# Shaping a minibinder against the Tol-Pal thioesterase

The starting design is an 84-residue minibinder, modeled against the Tol-Pal system-associated acyl-CoA thioesterase of Pseudomonadota.

Target sequence: MTHKHQVDYRVYYEDTDAGGIVYHANYLRFAERARTEWLRDLGFNQSDLRKQNVLFVVRHITVDYKKPAMLDDVLNVVTTLDKIAGSSMVLTQNVMKNDEVAAHLSVAIVCINLEWKPVRIPDSIRKKLDK

Starting binder: GDDDDDDDDGFDVVVAVIIDYPDGSFEVVGVRVFPADVSREEITDAIVELFEKADPRPPGEDDVTVEVVVFFPAADFEAFLKRR

Folding the sequences together gives this model.
């Protein structure tokens, strides 16, 4: 079964331009927060992983903007694992406004050390994703 | 030692934000280059900064794709652009 995670974020003024429309870059921040909460729900704190010389970094994101989000919207970010390799993962993240997609993201992330060298995704993390 | 010398290996990390248009054209919104000790948080902030400076809005509703690419080493970025 494909691993799936959901989390909600309310849009605040800090997320929007003067017209109340979410800055396009902030969809990336919502998606990043969702990936952080995904790892946390699996039992992994990113600051502790960093102390163990393990980081997850974005290698490539593609974003298709479908529908604008606005002040006071509640956005549901749905994260699905598409594939996992030795040092990398590909995720689909949909930022949902009600039942409609506001933004669709394809995210390739790589597990690295602090010297920016790819490293194997820790087995403790992989085991949680294979459930 | 020189633990503060972040460019010692000729190794840089490049962040670029690109808009892809339906007609097959593209626009590089901006590029930032960092030494190899750049933090993950600095990469995220660079992406946001590039969007804020360029303000890449779709010309219609959903007719553009925005790409974020991160290259390490940085040399791969120029090759990537030539292939497009």
């Amino acid at each position: 079964m494909t691993h799936k995670h959901q989390v909600d974020y309310r849009v605040y003024y800090e997320d929007t331009d003067a017209g109340g429309i979410v800055y396009h870059a902030n969809y990336l921040r919502f998606a990043e927060r969702a990936r952080t909460e995904w790892l946390r729900d699996l039992g992994f704190n990113q600051s502790d992983l960093r102390k163990q010389n393990v980081l997850f970094v974005v290698r490539h994101i593609t974003v298709d903007y479908k529908k604008p989000a606005m002040l006071d919207d509640v956005l549901n970010v749905v994260t699905t694992l598409d594939k996992i390799a030795g040092s990398s993962m590909v995720l689909t993240q949909n930022v949902m406004k009600n039942d409609e997609v506001a933004a669709h993201l394809s995210v390739a992330i790589v597990c690295i050390n602090l010297e920016w060298k790819p490293v194997r995704i820790p087995d403790s993390i992989r085991k949680k994703l294979d459930k | 030692g020189d633990d503060d010398d972040d460019d010692d290996d000729g190794f840089d990390v490049v962040v670029a934000v690109i808009i892809d248009y339906p007609d097959g054209s593209f626009e590089v919104v901006g590029v930032r280059v960092f030494p190899a000790d750049v933090s993950r948080e600095e990469i995220t902030d660079a992406i946001v900064e590039l969007f804020e400076k360029a303000d890449p809005r779709p010309p219609g509703e959903d007719d553009v794709t925005v790409e974020v690419v991160v290259f390490f080493p940085a040399a791969d970025f120029e090759a990537f652009l030539k292939r497009r």

The binder's third strand pairs with a target strand, its Val66, Val68 and Val70 making backbone hydrogen bonds to the target's Val63, Ile61 and Arg59. Its first helix lies against the target's His24, Ala25, Leu28 and Arg29. Nearby, the binder's Phe11, Val13, Val38, Ile43 and Phe72 gather around Trp116, in a target loop.

All structures here are models, so every effect on binding is a prediction rather than a measurement. Each round alters the parent sequence, meaning the best binder so far, and is compared with it.

## 1. What does changing valine 13 to phenylalanine do?

The variant is predicted to bind more weakly. Phe13, in the binder's first strand, touches the target's Trp116 as valine did, but the binder's Val38 and Phe72 lose their contacts with that tryptophan. The larger ring probably crowds its neighbors, so valine stays.

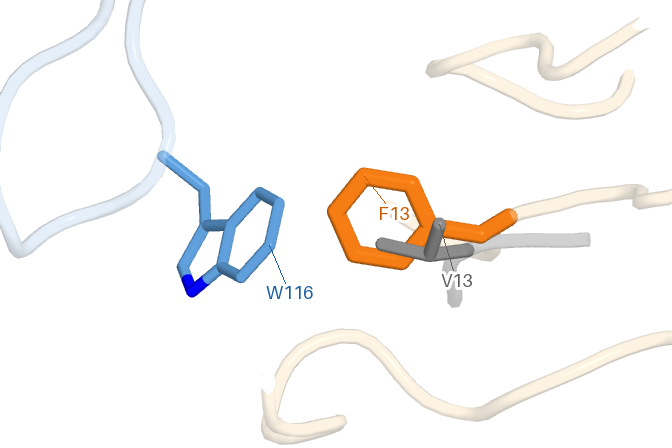
Valine 13 to phenylalanine beside the target's Trp116, with the old side chain gray, the new one orange and target residues blue. Here and below, any dashes link polar atoms that lie close in one sampled model; only those that persist from model to model count as bonds in the text.

## 2. How does the binder fare on changing valine 48 to tyrosine?

Predicted binding is stronger. From the binder's helix, valine only grazed the target's Ala25 and Arg29. Tyrosine lies against Leu28 and Arg29 and hydrogen-bonds to Glu32, while the binder's Glu52 gains a salt bridge to Arg29. A long ring with a polar tip seems to suit this partly greasy, partly charged surface. Tyr48 joins the parent sequence.

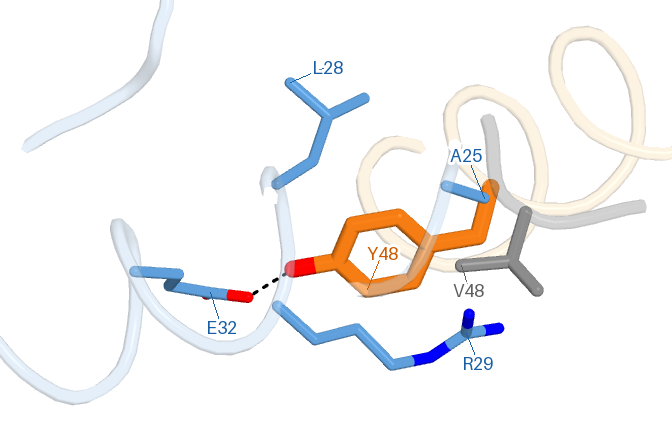
Valine 48 to tyrosine, with the target's Ala25, Leu28, Arg29 and Glu32.

## 3. What follows from changing phenylalanine 72 to methionine?

The calculation disfavors it. From the loop after the third strand, phenylalanine covers the target's Val57, Val110, Ile112 and Trp116. Methionine keeps only Ile112 and Trp116, and a new contact between the binder's Pro59 and the target's Lys67 evidently does not compensate. A broad ring likely fills this hydrophobic patch better than a flexible chain. Phe72 remains.

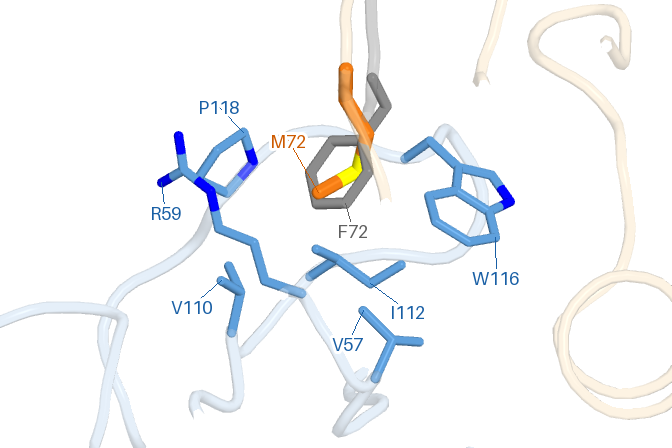
Phenylalanine 72 to methionine, with the target's Val57, Arg59, Val110, Ile112, Trp116 and Pro118.

## 4. What about alanine 36 to serine with proline 58 to asparagine?

Predicted binding is about the same, and neither is kept. Both sit in binder loops: residue 36 skims the target's Trp116 before and after, and residue 58 has no lasting contact in either form. The binder's Glu52 trades its salt bridge with the target's Arg29 for contact with Tyr23, at no apparent net cost.

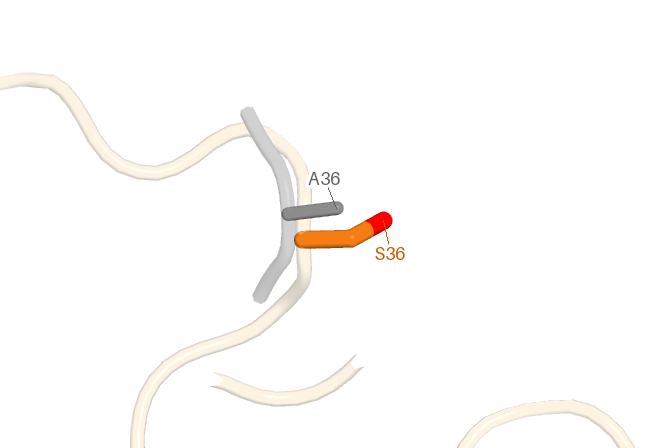
Alanine 36 to serine, with no target residue near enough to draw.

## 5. What happens on changing valine 70 to methionine?

This variant underperforms in silico and is dropped. Methionine preserves the backbone bond and packing with the target's Arg59 and also reaches Trp116. The binder's Ala36 gains a backbone bond to Trp116, while its Glu52 leaves the target's Ala25. These contacts do not explain the decline; perhaps beta-branched valine supports the strand better.

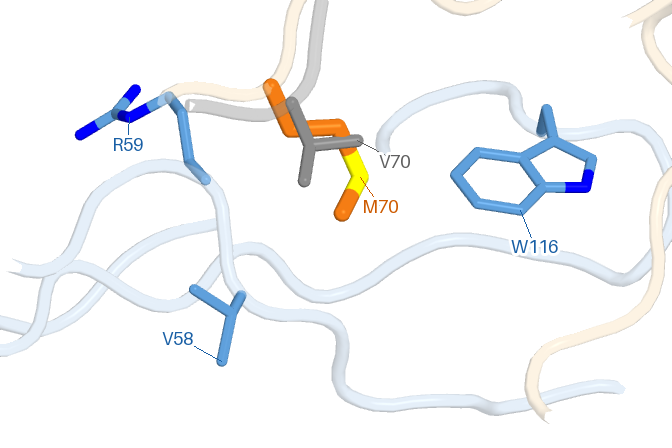
Valine 70 to methionine, with the target's Val58, Arg59 and Trp116.

## 6. What comes of changing glutamate 52 to aspartate?

The calculation rates the two about equally, so glutamate stays. On the binder's helix, glutamate rests on the target's Ala25 and forms a salt bridge with Arg29. The shorter aspartate instead hydrogen-bonds to the Ala25 backbone, suggesting that the salt bridge is replaceable.

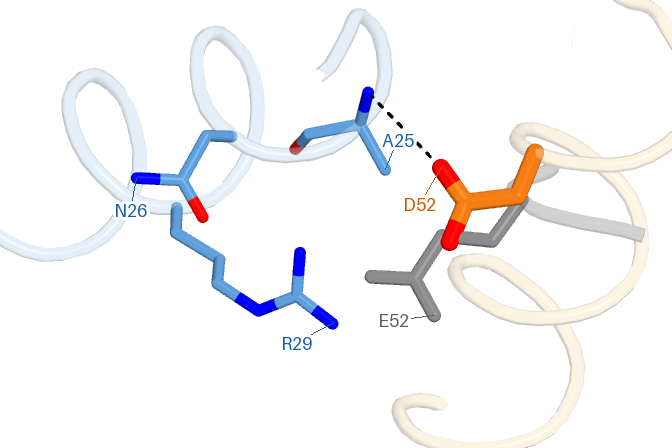
Glutamate 52 to aspartate, with the target's Ala25, Asn26 and Arg29.

## 7. How do isoleucine 47 to methionine and valine 66 to isoleucine fare together?

The pair is predicted to bind more tightly, and both enter the parent sequence. In the helix, Ile47 barely met the target's Leu28, whereas methionine reaches Val58. In the strand, Ile66 retains valine's backbone bond to the target's Val63 and its packing against Tyr65. The binder's Phe11 also picks up the target's Lys117. Fuller hydrophobic packing may be responsible, but neither substitution can be credited alone.

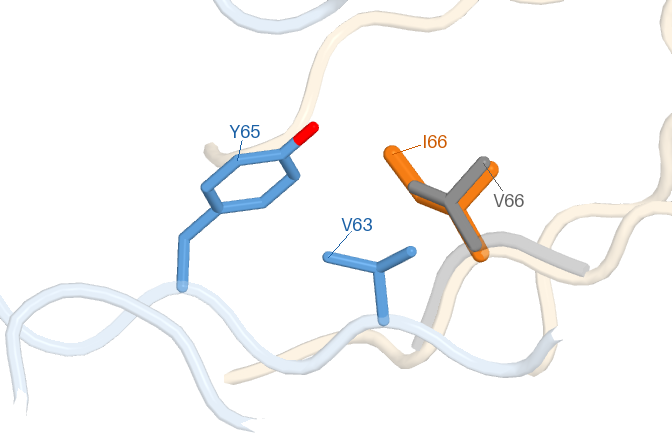
Valine 66 to isoleucine, with the target's Val63 and Tyr65.

## 8. What is the effect of changing phenylalanine 51 to histidine?

Predicted binding hardly changes, and histidine is not adopted. Near the helix's end, phenylalanine touches the target's His24, Ala25, Leu28, Val63 and Tyr65. Histidine gives up Val63 and a backbone bond to His24 but hydrogen-bonds to Tyr65. The binder's Phe11, Glu52 and Val70 also shed contacts. The new polar bond may offset these losses.

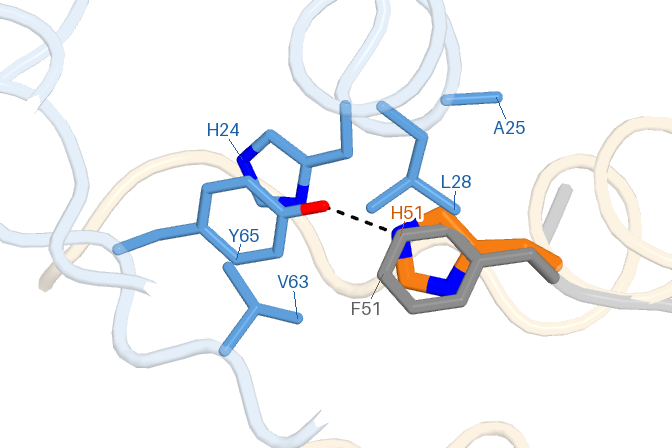
Phenylalanine 51 to histidine, with the target's His24, Ala25, Leu28, Val63 and Tyr65.

## 9. What results from valine 38 to alanine with threonine 65 to proline?

The combination is disfavored by the calculation and discarded. In its loop, Ala38 keeps the backbone bond to the target's Trp116 but loses valine's packing. In the strand, proline gives up threonine's hydrogen bond to the target's Asp64 and only brushes Thr62 and Val63. The binder's Asp63 also comes near the like-charged Asp64. Lost packing, a distorted strand or repulsion could each contribute.

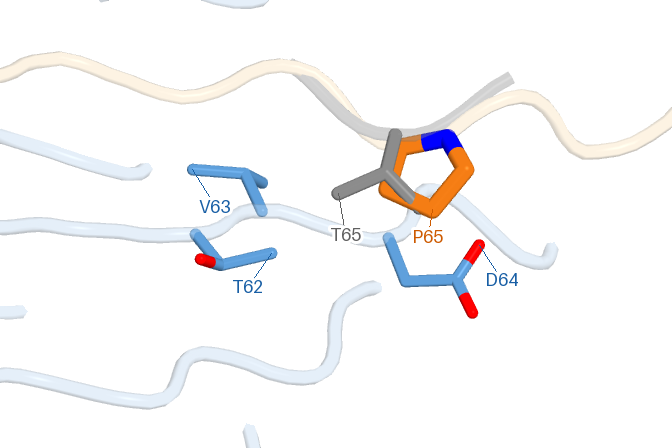
Threonine 65 to proline, with the target's Thr62, Val63 and Asp64.

## 10. What does changing phenylalanine 51 to leucine bring?

Leucine outperforms in silico and is carried forward. It retains the backbone bond to the target's His24 and packs against Ala25 and Leu28, giving up the ring's packing with His24, Val63 and Tyr65. The binder's Tyr48 gains a hydrogen bond to the target's Arg29 backbone, while its Met47, Glu52 and Glu67 lose packing contacts. With so much lost, the contacts hardly explain the gain; a nonpolar side chain without a rigid ring may let the helix settle better.

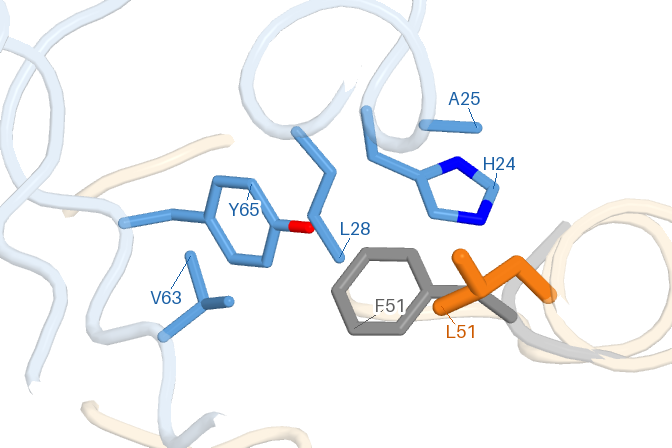
Phenylalanine 51 to leucine, with the target's His24, Ala25, Leu28, Val63 and Tyr65.

## 11. What happens on changing serine 39 to alanine?

The prediction is essentially unchanged, and serine stays. This binder loop residue only grazes the target's Trp116, and alanine makes no consistent contact, so the hydroxyl appears to contribute little.

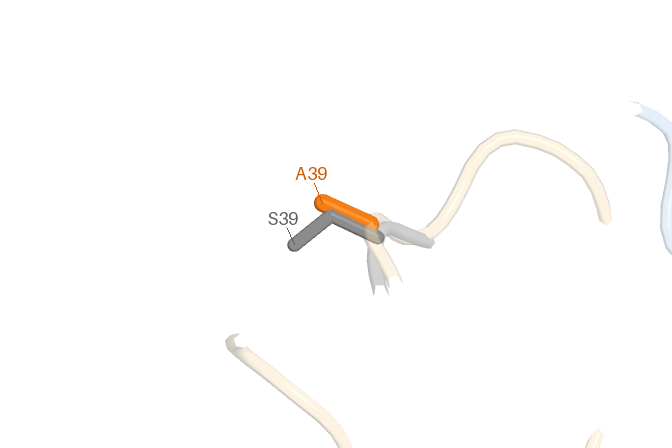
Serine 39 to alanine, with no target residue close enough to show.

## 12. What about serine 39 to aspartate with glutamate 67 to aspartate?

Predicted binding is weaker, so both are dropped. Asp39 loses serine's faint touch on the target's Trp116. In the strand, Asp67 still hydrogen-bonds to the target's His60, now packs against it, and bonds to Thr62, where glutamate had rested. However, the binder's Tyr48 loses its bond to the target's Arg29 backbone, and its Pro56 leaves Tyr65. Those losses, or aspartate's poor fit to strands, may matter, but the two substitutions cannot be separated.

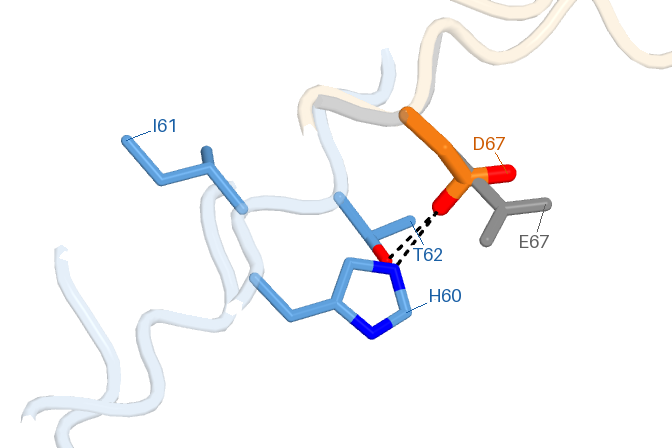
Glutamate 67 to aspartate, with the target's His60, Ile61 and Thr62.

## 13. How does the binder respond to valine 38 to alanine with tyrosine 48 to glutamate?

It is predicted to bind far more weakly, and neither is kept. Ala38 again loses packing on the target's Trp116. Glu48 still touches the target's Arg29 and forms a salt bridge with it, but gives up tyrosine's contact with Leu28 and its bond to the Arg29 backbone. The binder's Glu67 regains packing on the target's His60. A charge pair seems insufficient to repay hydrophobic contact lost at both sites, though each site's share is unknown.

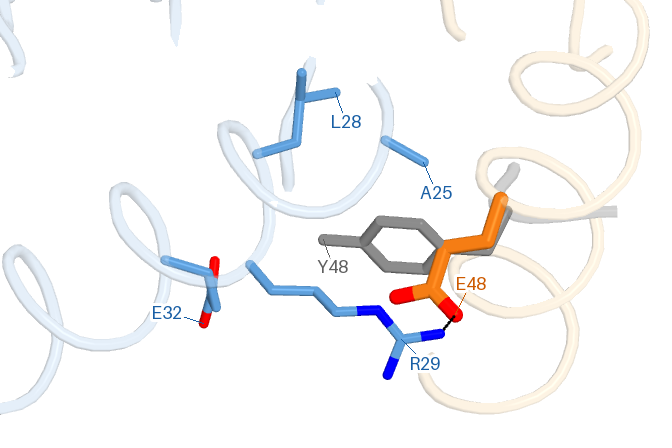
Tyrosine 48 to glutamate, with the target's Ala25, Leu28, Arg29 and Glu32.

## 14. What follows from changing threonine 65 to lysine?

The variant performs about equally in silico, so threonine remains. Lysine replaces the hydrogen bond to the target's Asp64 with packing along Thr62 and Asp64, without forming a salt bridge, and the binder's Phe71 meets the target's Arg59. That hydrogen bond therefore looks dispensable.

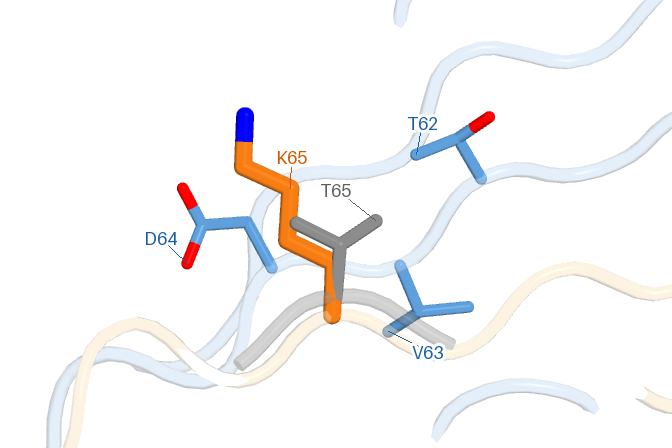
Threonine 65 to lysine, with the target's Thr62, Val63 and Asp64.

## 15. What does changing isoleucine 66 to leucine do?

The calculation shows no clear preference, and isoleucine stays. Both make the backbone bond to the target's Val63 and lie against Tyr65; with leucine, the binder's Phe71 also touches the target's Arg59. This strand position seems to accept either hydrophobic shape.

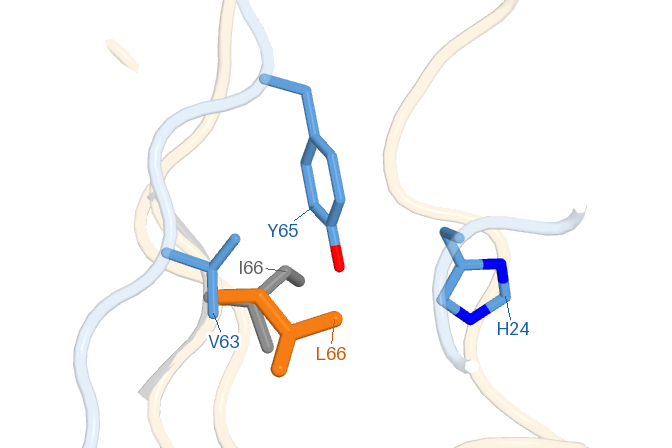
Isoleucine 66 to leucine, with the target's His24, Val63 and Tyr65.

## 16. What comes of glutamate 41 to glutamine with valine 70 to threonine?

Predicted binding holds roughly level, and neither is adopted. In the helix, glutamate barely reached the target's Arg50, and glutamine has no stable contact. Thr70 keeps the backbone bond to the target's Arg59 and exchanges packing on Val58 for a hydrogen bond to its backbone. Threonine shares valine's branched shape, which may be why it appears tolerated where methionine was not.

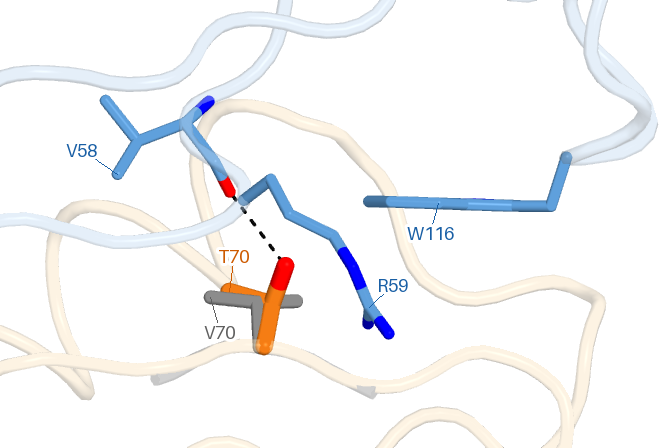
Valine 70 to threonine, with the target's Val58, Arg59 and Trp116.

## 17. What is the effect of changing glutamate 61 to lysine?

Predicted binding is much the same, so glutamate remains. Neither side chain makes lasting contact with the target from this binder loop, which probably explains why reversing the charge matters so little.

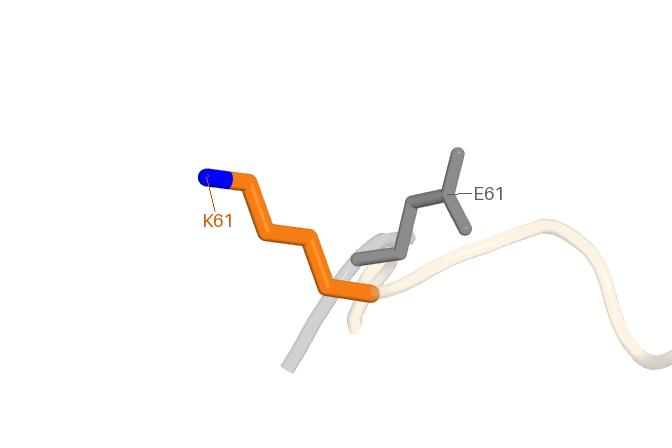
Glutamate 61 to lysine, with no target residue within drawing range.

## What does this target want from a binder?

The best design comes from round 10 and carries Met47, Tyr48, Leu51 and Ile66. It is predicted to bind far more tightly than the starting design, with a confidently modeled interface.

Final binder: GDDDDDDDDGFDVVVAVIIDYPDGSFEVVGVRVFPADVSREEITDAMYELLEKADPRPPGEDDVTIEVVVFFPAADFEAFLKRR

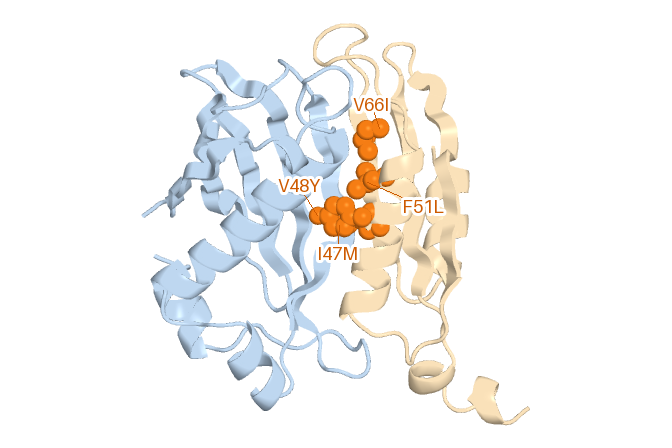
The final complex, with the target pale blue, the binder pale orange and side chains that differ from the start as orange spheres.

The predictions favor a binder strand paired with the target's Arg59, Ile61 and Val63. Along it, they favor isoleucine or leucine at 66 and a small branched residue at 70, with Val68 supplying the middle backbone bond. On the binder's helix, they favor tyrosine at 48, across the target's Leu28 and Arg29, and leucine at 51, against Ala25 and Leu28. Met47 is supported only jointly with Ile66.

Around the target's Trp116, the calculations favor keeping the binder's hydrophobic cluster of Phe11, Val13, Val38, Ile43 and Phe72, with the last ring also covering the target's Val57, Val110 and Ile112. Binder positions 36, 41, 52, 58 and 61 appear tolerant of the substitutions tried.

The predictions argue against phenylalanine at 13 and methionine at 70 or 72. They also caution against alanine at 38, glutamate at 48, proline at 65 and aspartate at 39 or 67, although these were tried only in pairs. Overall, they favor well-fitted hydrophobic side chains beside an intact strand pairing over added bulk or charge alone.